Edits to a minibinder for a DJ-1/PfpI family protein

The target was a DJ-1/PfpI family protein from Spirochaetota, possibly a single domain of the full protein.

Target sequence: MKKAIIILAPLFEEIEAITPIDLLRRAEIDLTVASIYETEVKSARNLKIIADTRLAEVKQDIFDIVIIPGGKGAWTIAEDSFACKFILEHNKNSKIIAAICAAPAIVLGKSCKILDGKHFTCFTGLENEVPAGIYTGKKVEIDGNIITGSAPSAAFAFSLAIIDKVLGTEKANQIKKSTLYDQL

The starting binder had 63 residues and met the target with two helices joined by a loop: NEEDLSEEEMEEIEKELDRLFDKFMASLSGSEESKELLKEIERLIRKLARGYQNRAKRRREQQ

Folding the sequences together gives this model.
Amino acid sequence: MKKAIIILAPLFEEIEAITPIDLLRRAEIDLTVASIYETEVKSARNLKIIADTRLAEVKQDIFDIVIIPGGKGAWTIAEDSFACKFILEHNKNSKIIAAICAAPAIVLGKSCKILDGKHFTCFTGLENEVPAGIYTGKKVEIDGNIITGSAPSAAFAFSLAIIDKVLGTEKANQIKKSTLYDQL
Amino acid sequence: NEEDLSEEEMEEIEKELDRLFDKFMASLSGSEESKELLKEIERLIRKLARGYQNRAKRRREQQ
Repeated sequence: MKKAIIILAPLFEEIEAITPIDLLRRAEIDLTVASIYETEVKSARNLKIIADTRLAEVKQDIFDIVIIPGGKGAWTIAEDSFACKFILEHNKNSKIIAAICAAPAIVLGKSCKILDGKHFTCFTGLENEVPAGIYTGKKVEIDGNIITGSAPSAAFAFSLAIIDKVLGTEKANQIKKSTLYDQL
Repeated sequence: NEEDLSEEEMEEIEKELDRLFDKFMASLSGSEESKELLKEIERLIRKLARGYQNRAKRRREQQ
């Protein structure tokens, strides 16, 4: 079974966090919700989530997929040296690193510096913080082990791209069908 | 000092961040206004993150 972790910080974007949690669990991926600080974490629009664990408590665990949502929480993750080291260790081992909205630019590019020469997308305007990366502006971008999404509206496609990359196109299509993704 | 941020103060910073982020979204990408707004957002985020860290530490130590 593939293992995933999503890292939540206070003021995380709930569309970008809940969508991959929901879709990856539908795909039978073993997903851990980790908070950077307290297990009770407040979203950007004042929803309270009880995380499964604190990030510090799983520092020695190896995940196949690391997911970083956007929102103002992305800046908190970017400022945290432990979170950056965790992302860098997984990237060094060619694990899937998936980030959406602010997180590709602020966390992966600016803080962790893993986007040099990589194709990526992010929330419009933040690409200026990552001059060494190749900003495409697509809704979803894939370059090797790095998957990026642009905004809350990309969260569904972003999650499907993760599933496709890790479990294959047949599983991703099953999730599209069961969620009526293509009927609009 | 590191213990000075109350829950009320953290809430006020969160509201100011909402206002600054709205302005950042409305600004021209790459403009001087956009860059200045991002600097202020980052300054307030650092302050707020310290508050969250200190609160989390206190709550763990109180139990």

The site included a helical stretch of the target bearing Lys72, Trp75, Thr76 and Glu79. Toward one end lay Phe123, Gly125, Leu126, Asn128, Glu129 and Lys110, and toward the other Pro10, Leu11, Tyr37, Glu38 and Lys42. All structures here were computed, and the binding outcomes were predicted from them rather than measured. Each variant was built on, and compared with, the best design so far, called the parent sequence. Edits always refer to the binder.

1. E32A/L38I/A49V altered helix 2. Glu32 had no steady target contact, Leu38 packed against the target's Trp75 and Glu129, and Ala49 only grazed its Tyr37 and Thr76. The variant ranked higher and became the parent sequence. Val49 now rested on Thr76, Ile38 made only light contacts, and Ala32 stayed clear of the target. The binder's Phe24 also gained contact with the target's Gly125. Valine may have filled space that alanine left open, though no edit was tested alone.

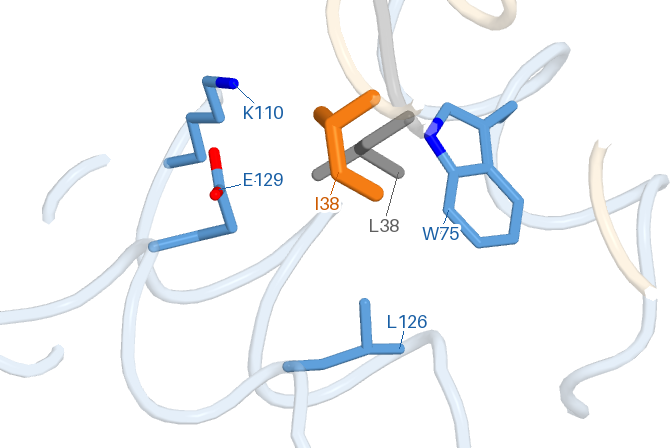
L38I beside the target's Trp75, Lys110, Leu126 and Glu129, with the old side chain gray, the new one orange and target residues blue. These views use one predicted model apiece and draw its polar contacts as dashes; only those that persist from model to model count as bonds in the text.

2. F24Y added a hydroxyl to a helix 1 ring that lay against the target's Gly125 and Leu126. Predicted binding was about the same, and the parent sequence stayed. Tyr24 kept Leu126 but lost Gly125, and with no hydrogen bond to the target, the hydroxyl apparently had little to offer.

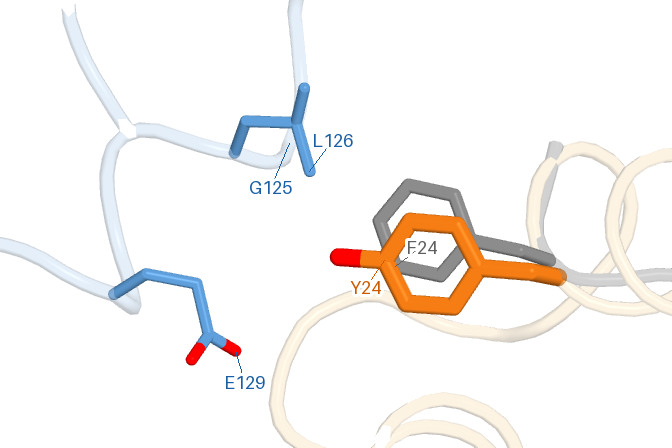
F24Y with the target's Gly125, Leu126 and Glu129.

3. D18T/I45W/Y52A touched both helices. Asp18 formed a salt bridge with the target's Lys72, Ile45 sat against its Trp75, and Tyr52 covered its Pro10 and Tyr37. This variant ranked far lower and was dropped. No reliable binding arrangement emerged, so there were no new contacts to read. Losing a charge pair, crowding Trp75 and removing an aromatic ring could each have contributed.

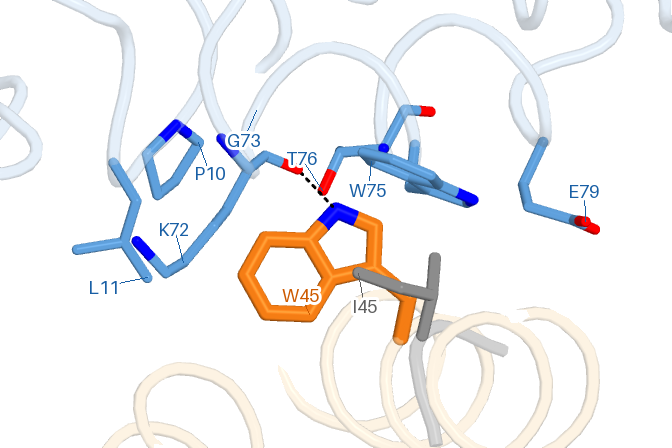
I45W with target residues including Lys72, Trp75, Thr76 and Glu79.

4. In L17H/M25Q/E42N/Y52V, the outgoing Leu17 lay along the target's Lys72, Met25 against Phe123, and Tyr52 on Pro10 and Tyr37. Glu42 paired with the target's Lys110 while sitting near the like charge of Glu129. Predicted binding was much weaker, and the edits were discarded. The model could not place the binder with confidence. Making nonpolar contacts polar, removing a salt bridge and shrinking Tyr52 were all plausible costs.

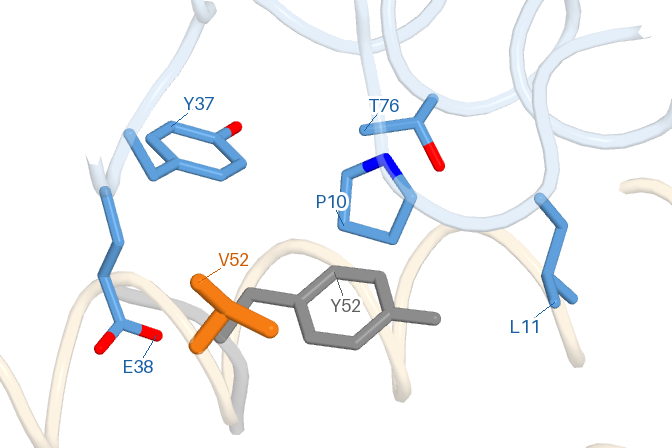
Y52V, laid onto the earlier design's pose, with the target's Pro10, Leu11, Tyr37, Glu38 and Thr76.

5. D18E lengthened the helix 1 acid that packed and paired with the target's Lys72. The ranking hardly moved, so the parent sequence was retained. Glu18 still touched Lys72 but lost the salt bridge, and the binder's Phe24 slipped off the target's Gly125. That charge pair therefore seemed dispensable.

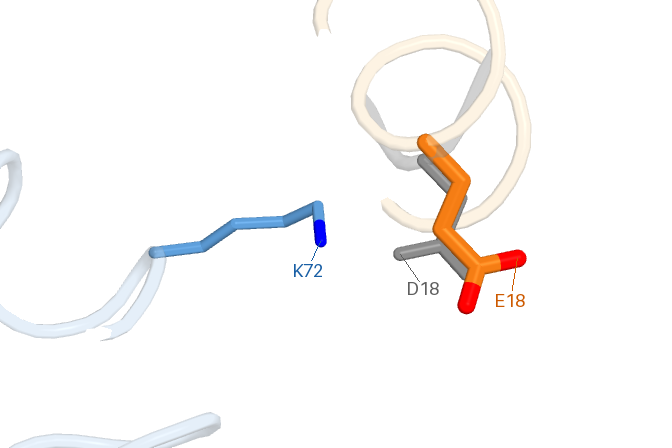
D18E next to the target's Lys72.

6. F24W/S29G/S34A combined edits in helix 1, the loop and helix 2. Phe24 contacted the target's Gly125 and Leu126, Ser29 hydrogen-bonded to its Asn128, and Ser34 had no lasting contact. The variant ranked level with the parent sequence and was not adopted. Trp24 reached the target's Phe123 as well, whereas Gly29 merely brushed Gly125 and Asn128, and Ala34 remained off the interface. A gain in packing may have been offset by the lost hydrogen bond.

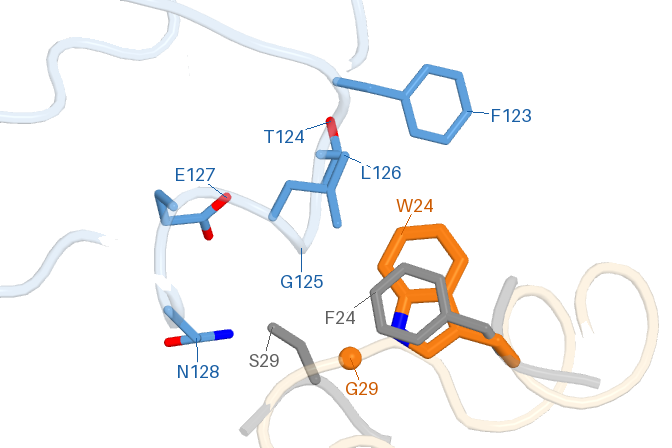
F24W and S29G along the target's Phe123 to Asn128.

7. F24W was next made alone, again replacing the ring on the target's Gly125 and Leu126. It was predicted to stabilize the complex and entered the parent sequence. Trp24 kept both contacts and added Phe123. The broader indole probably covered this largely nonpolar patch better than phenylalanine or tyrosine could. The comparison also suggested that the serine edits had masked its benefit in variant 6.

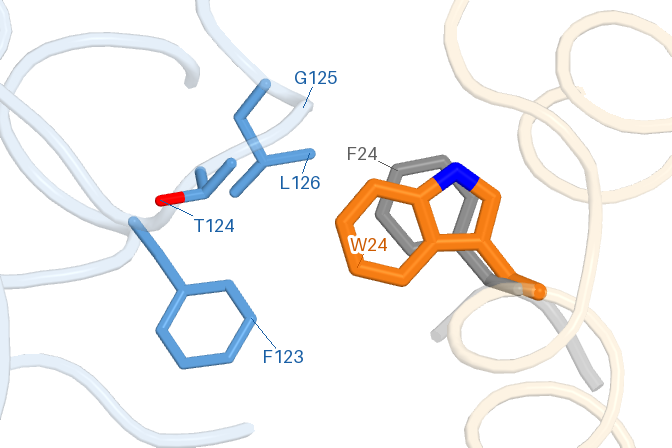
F24W with the target's Phe123, Thr124, Gly125 and Leu126.

8. I38V/I41L/R55Y lay entirely in helix 2. Ile38 lightly touched the target's Trp75, Lys110, Leu126 and Glu129, Ile41 packed against Trp75, and Arg55 made a salt bridge with the target's Glu38. The variant ranked far below the parent sequence, which stood. Val38 grazed only Glu129, Leu41 no longer held Trp75, and Tyr55 touched Glu38 without a charge to pair with it. Thinner packing around Trp75 and the missing salt bridge were both likely causes.

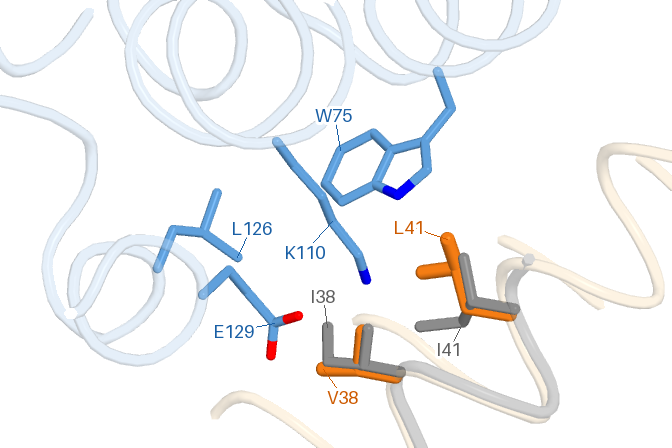
I38V and I41L with the target's Trp75, Lys110, Leu126 and Glu129.

9. R46K/V49H/R55H/R59Q also changed helix 2. Arg46 leaned on the target's Glu79, Val49 on Thr76, and both Arg55 and Arg59 formed salt bridges with its Glu38. The edits were predicted to destabilize the complex greatly and were set aside. Lys46 kept Glu79, while His49 left Thr76 for Tyr37, Glu79 and Asp80. His49 hydrogen-bonded to Tyr37, but the binder's Gln53 lost its own bond there. His55 came away from the target and Gln59 scarcely reached Glu38. Leaving that acid unpaired probably outweighed the new histidine contacts.

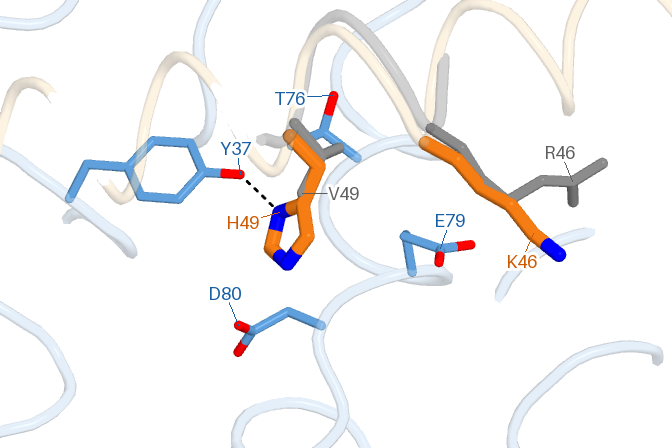
V49H and R46K with the target's Tyr37, Thr76, Glu79 and Asp80.

10. E14P/L17E/A56G/R59F involved both helices. Glu14 touched the target's Leu11 and paired with Lys42, Leu17 met Lys72, Ala56 nestled against Tyr37 and Glu38, and Arg59 paired with Glu38. Predicted binding was far weaker, leaving the parent sequence in place. No dependable model of the complex resulted. Proline and glycine both tend to weaken helices, and charged partners for Lys42 and Glu38 had been removed, so structure and interface may both have suffered.

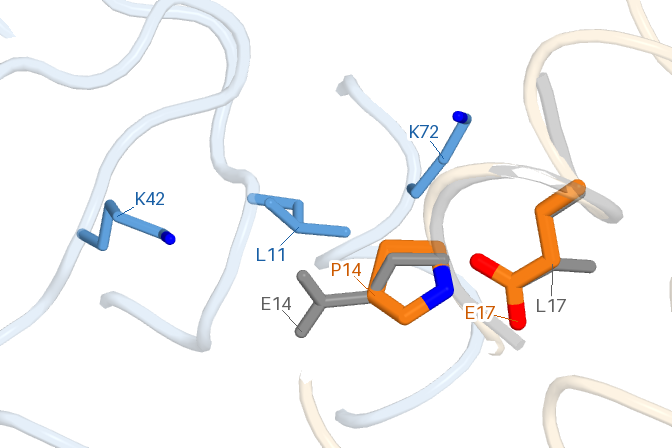
E14P and L17E with the target's Leu11, Lys42 and Lys72.

11. Y52K replaced only the helix 2 ring that covered the target's Pro10 and Tyr37. It ranked much lower and was not kept. Lys52 retained Tyr37 but lost Pro10. Although the binder's Ile45 picked up the target's Glu79, over in helix 1 Glu14 let go of Leu11 and Lys42, and Leu17 left Lys72. The flat ring evidently suited these loops better than a flexible, charged chain, and may have helped seat the neighbouring helix. Its removal could also have contributed to variants 3 and 4.

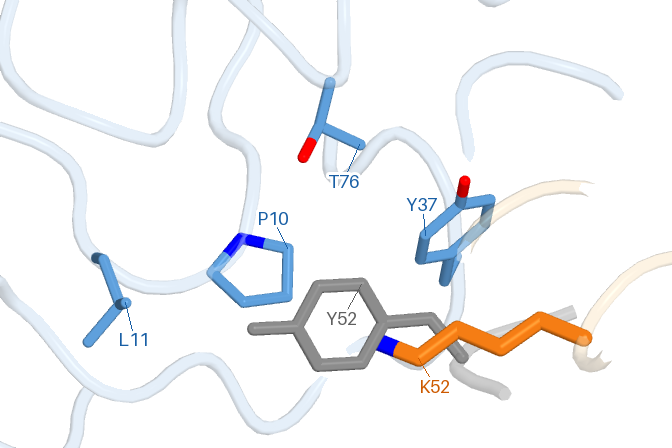
Y52K with the target's Pro10, Leu11, Tyr37 and Thr76.

12. M10I/D18E/L20V/F21Y was confined to helix 1. Met10 and Leu20 had no steady target contacts, Asp18 paired with the target's Lys72, and Phe21 packed against Lys72 and Trp75. Predicted binding was stronger, and this became the parent sequence. Tyr21 kept both neighbours, Glu18 only brushed Lys72, and Ile10 and Val20 stayed off the target. Elsewhere, Ile38 settled against the target's Glu129, Gln53 moved its hydrogen bond from Tyr37 to Asp80, and Trp24 lost Gly125. These contacts did not clearly explain the gain. D18E alone had been neutral on an earlier parent sequence, and the other edits were never separated.

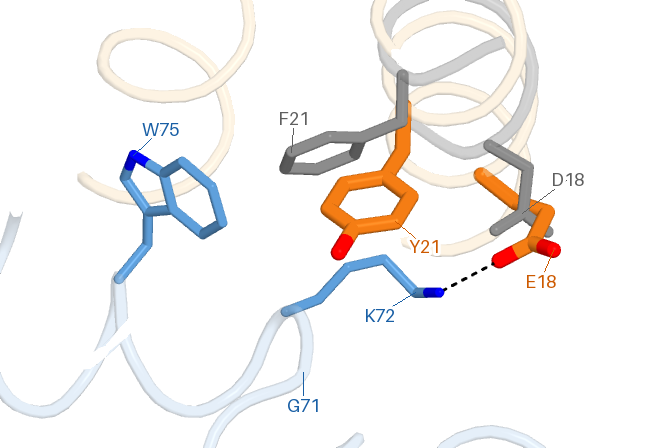
F21Y and D18E with the target's Gly71, Lys72 and Trp75.

13. S34A/I45A/Q53K returned to helix 2. Ser34 was off the interface, Ile45 lay against the target's Trp75 and Glu79, and Gln53 touched Tyr37 and hydrogen-bonded to Asp80. The variant ranked about the same and was not carried forward. Ala34 made no steady contact, Ala45 kept only Trp75, and Lys53 stayed on Tyr37 while forming a salt bridge with Asp80. The binder's Glu18 packed on Lys72 again, and its Arg46 paired with Glu79, though its Glu42 also neared that acid. Position 45 apparently tolerated a smaller side chain, at least in this combination.

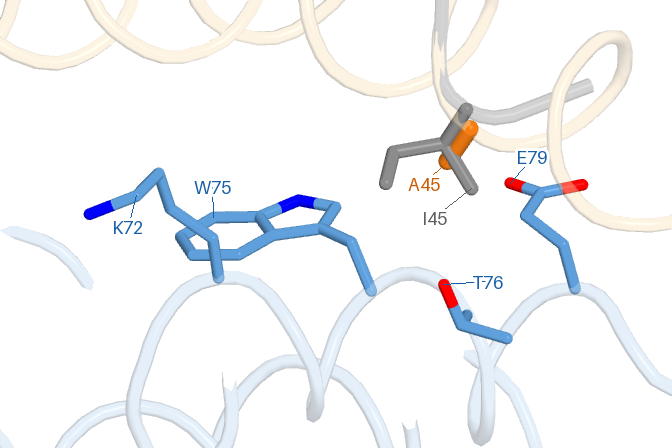
I45A with the target's Lys72, Trp75, Thr76 and Glu79.

14. E3P/K39A/Q53K changed Glu3 in the N-terminal loop and Lys39 in helix 2, neither in steady contact with the target, along with the glutamine that met its Tyr37 and Asp80. Predicted binding was essentially unchanged, and so was the parent sequence. Pro3 and Ala39 remained uninvolved, while Lys53 again touched Tyr37 and paired with Asp80. The salt bridge may have been worth no more than the hydrogen bond it replaced.

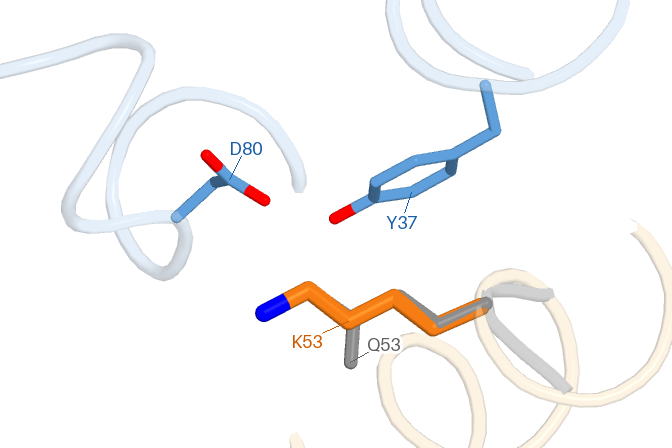
Q53K with the target's Tyr37 and Asp80.

15. S29G/S34A/Q53K combined edits already seen. Ser29 by now only skimmed the target's Gly125 and Asn128, Ser34 had no steady contact, and Gln53 met Tyr37 and Asp80. The variant ranked alongside the parent sequence, which was kept. Gly29 and Ala34 behaved like the serines, and Lys53 once more paired with Asp80. Unlike in variant 6, Ser29 had no hydrogen bond to lose, which may explain why glycine seemed harmless here.

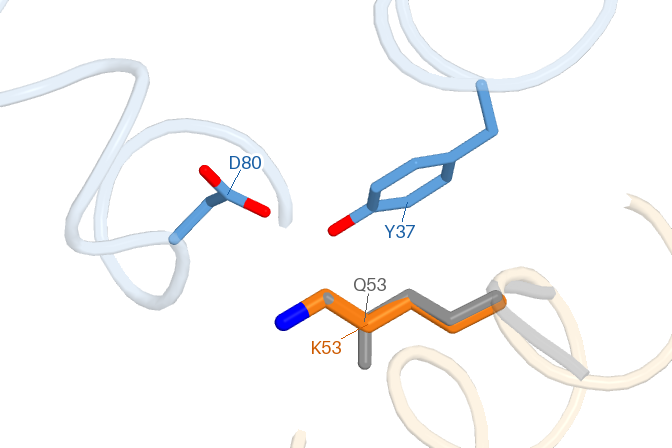
Q53K beside the target's Tyr37 and Asp80.

16. E14L/L17I/Y21F/E42D spanned both helices. Glu14 met the target's Leu11 and Lys42, Leu17 its Lys72, and Tyr21 both Lys72 and Trp75, while Glu42 paired with Lys110 near Glu129. The set was predicted to destabilize the complex severely and was rejected. The binder's placement was too uncertain to assign contacts. Phenylalanine had served at position 21 before, so suspicion fell more on the lost acid at 14, the β-branched residue at 17 and the shorter acid at 42.

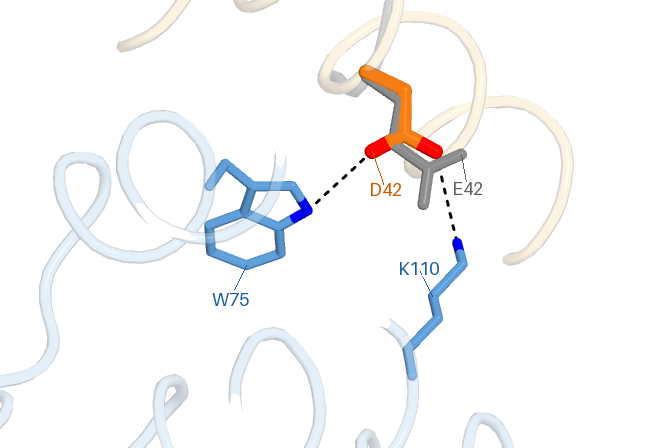
E42D with the target's Trp75 and Lys110.

The best design was variant 12, which carried M10I/D18E/L20V/F21Y/F24W/E32A/L38I/A49V. It ranked far higher than the starting binder, with a confidently predicted interface.

Final sequence: NEEDLSEEEIEEIEKELERVYDKWMASLSGSAESKELIKEIERLIRKLVRGYQNRAKRRREQQ

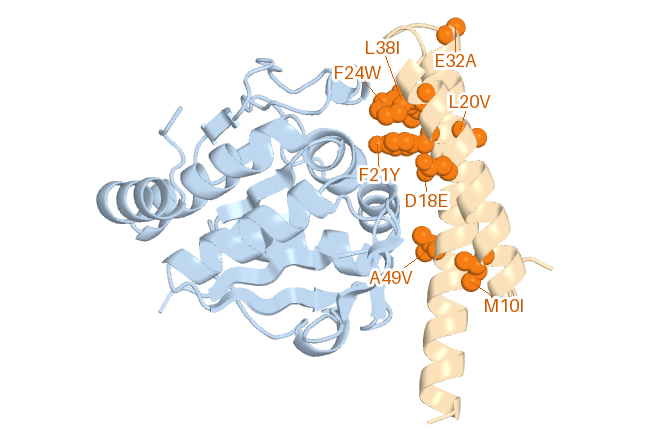
The final complex, with the target pale blue, the binder pale orange and side chains that differ from the start as orange spheres.

For this target, the predictions favored aromatic and aliphatic packing flanked by charge pairs. The clearest evidence, from single edits, was for binder Trp24 over the target's Phe123 and Leu126, and binder Tyr52 on its Pro10 and Tyr37. The target's Lys72, Trp75 and Thr76 were covered by Leu17, an aromatic ring at 21, Ile41, Ile45 and Val49, while Met25 met Phe123 and the small Ala56 fitted against Tyr37 and Glu38. Combined edits suggested keeping Glu14 and Glu42 opposite the target's Lys42 and Lys110, and Arg55 and Arg59 opposite its Glu38. Position 18 accepted either acid, and position 53 glutamine or lysine. The predictions argued most directly against lysine in place of the ring at 52. Less certainly, they disfavored removing those flanking charges, altering Leu17 or Ile41, adding bulk at 45 or 49, and putting proline or glycine into the contacting helices.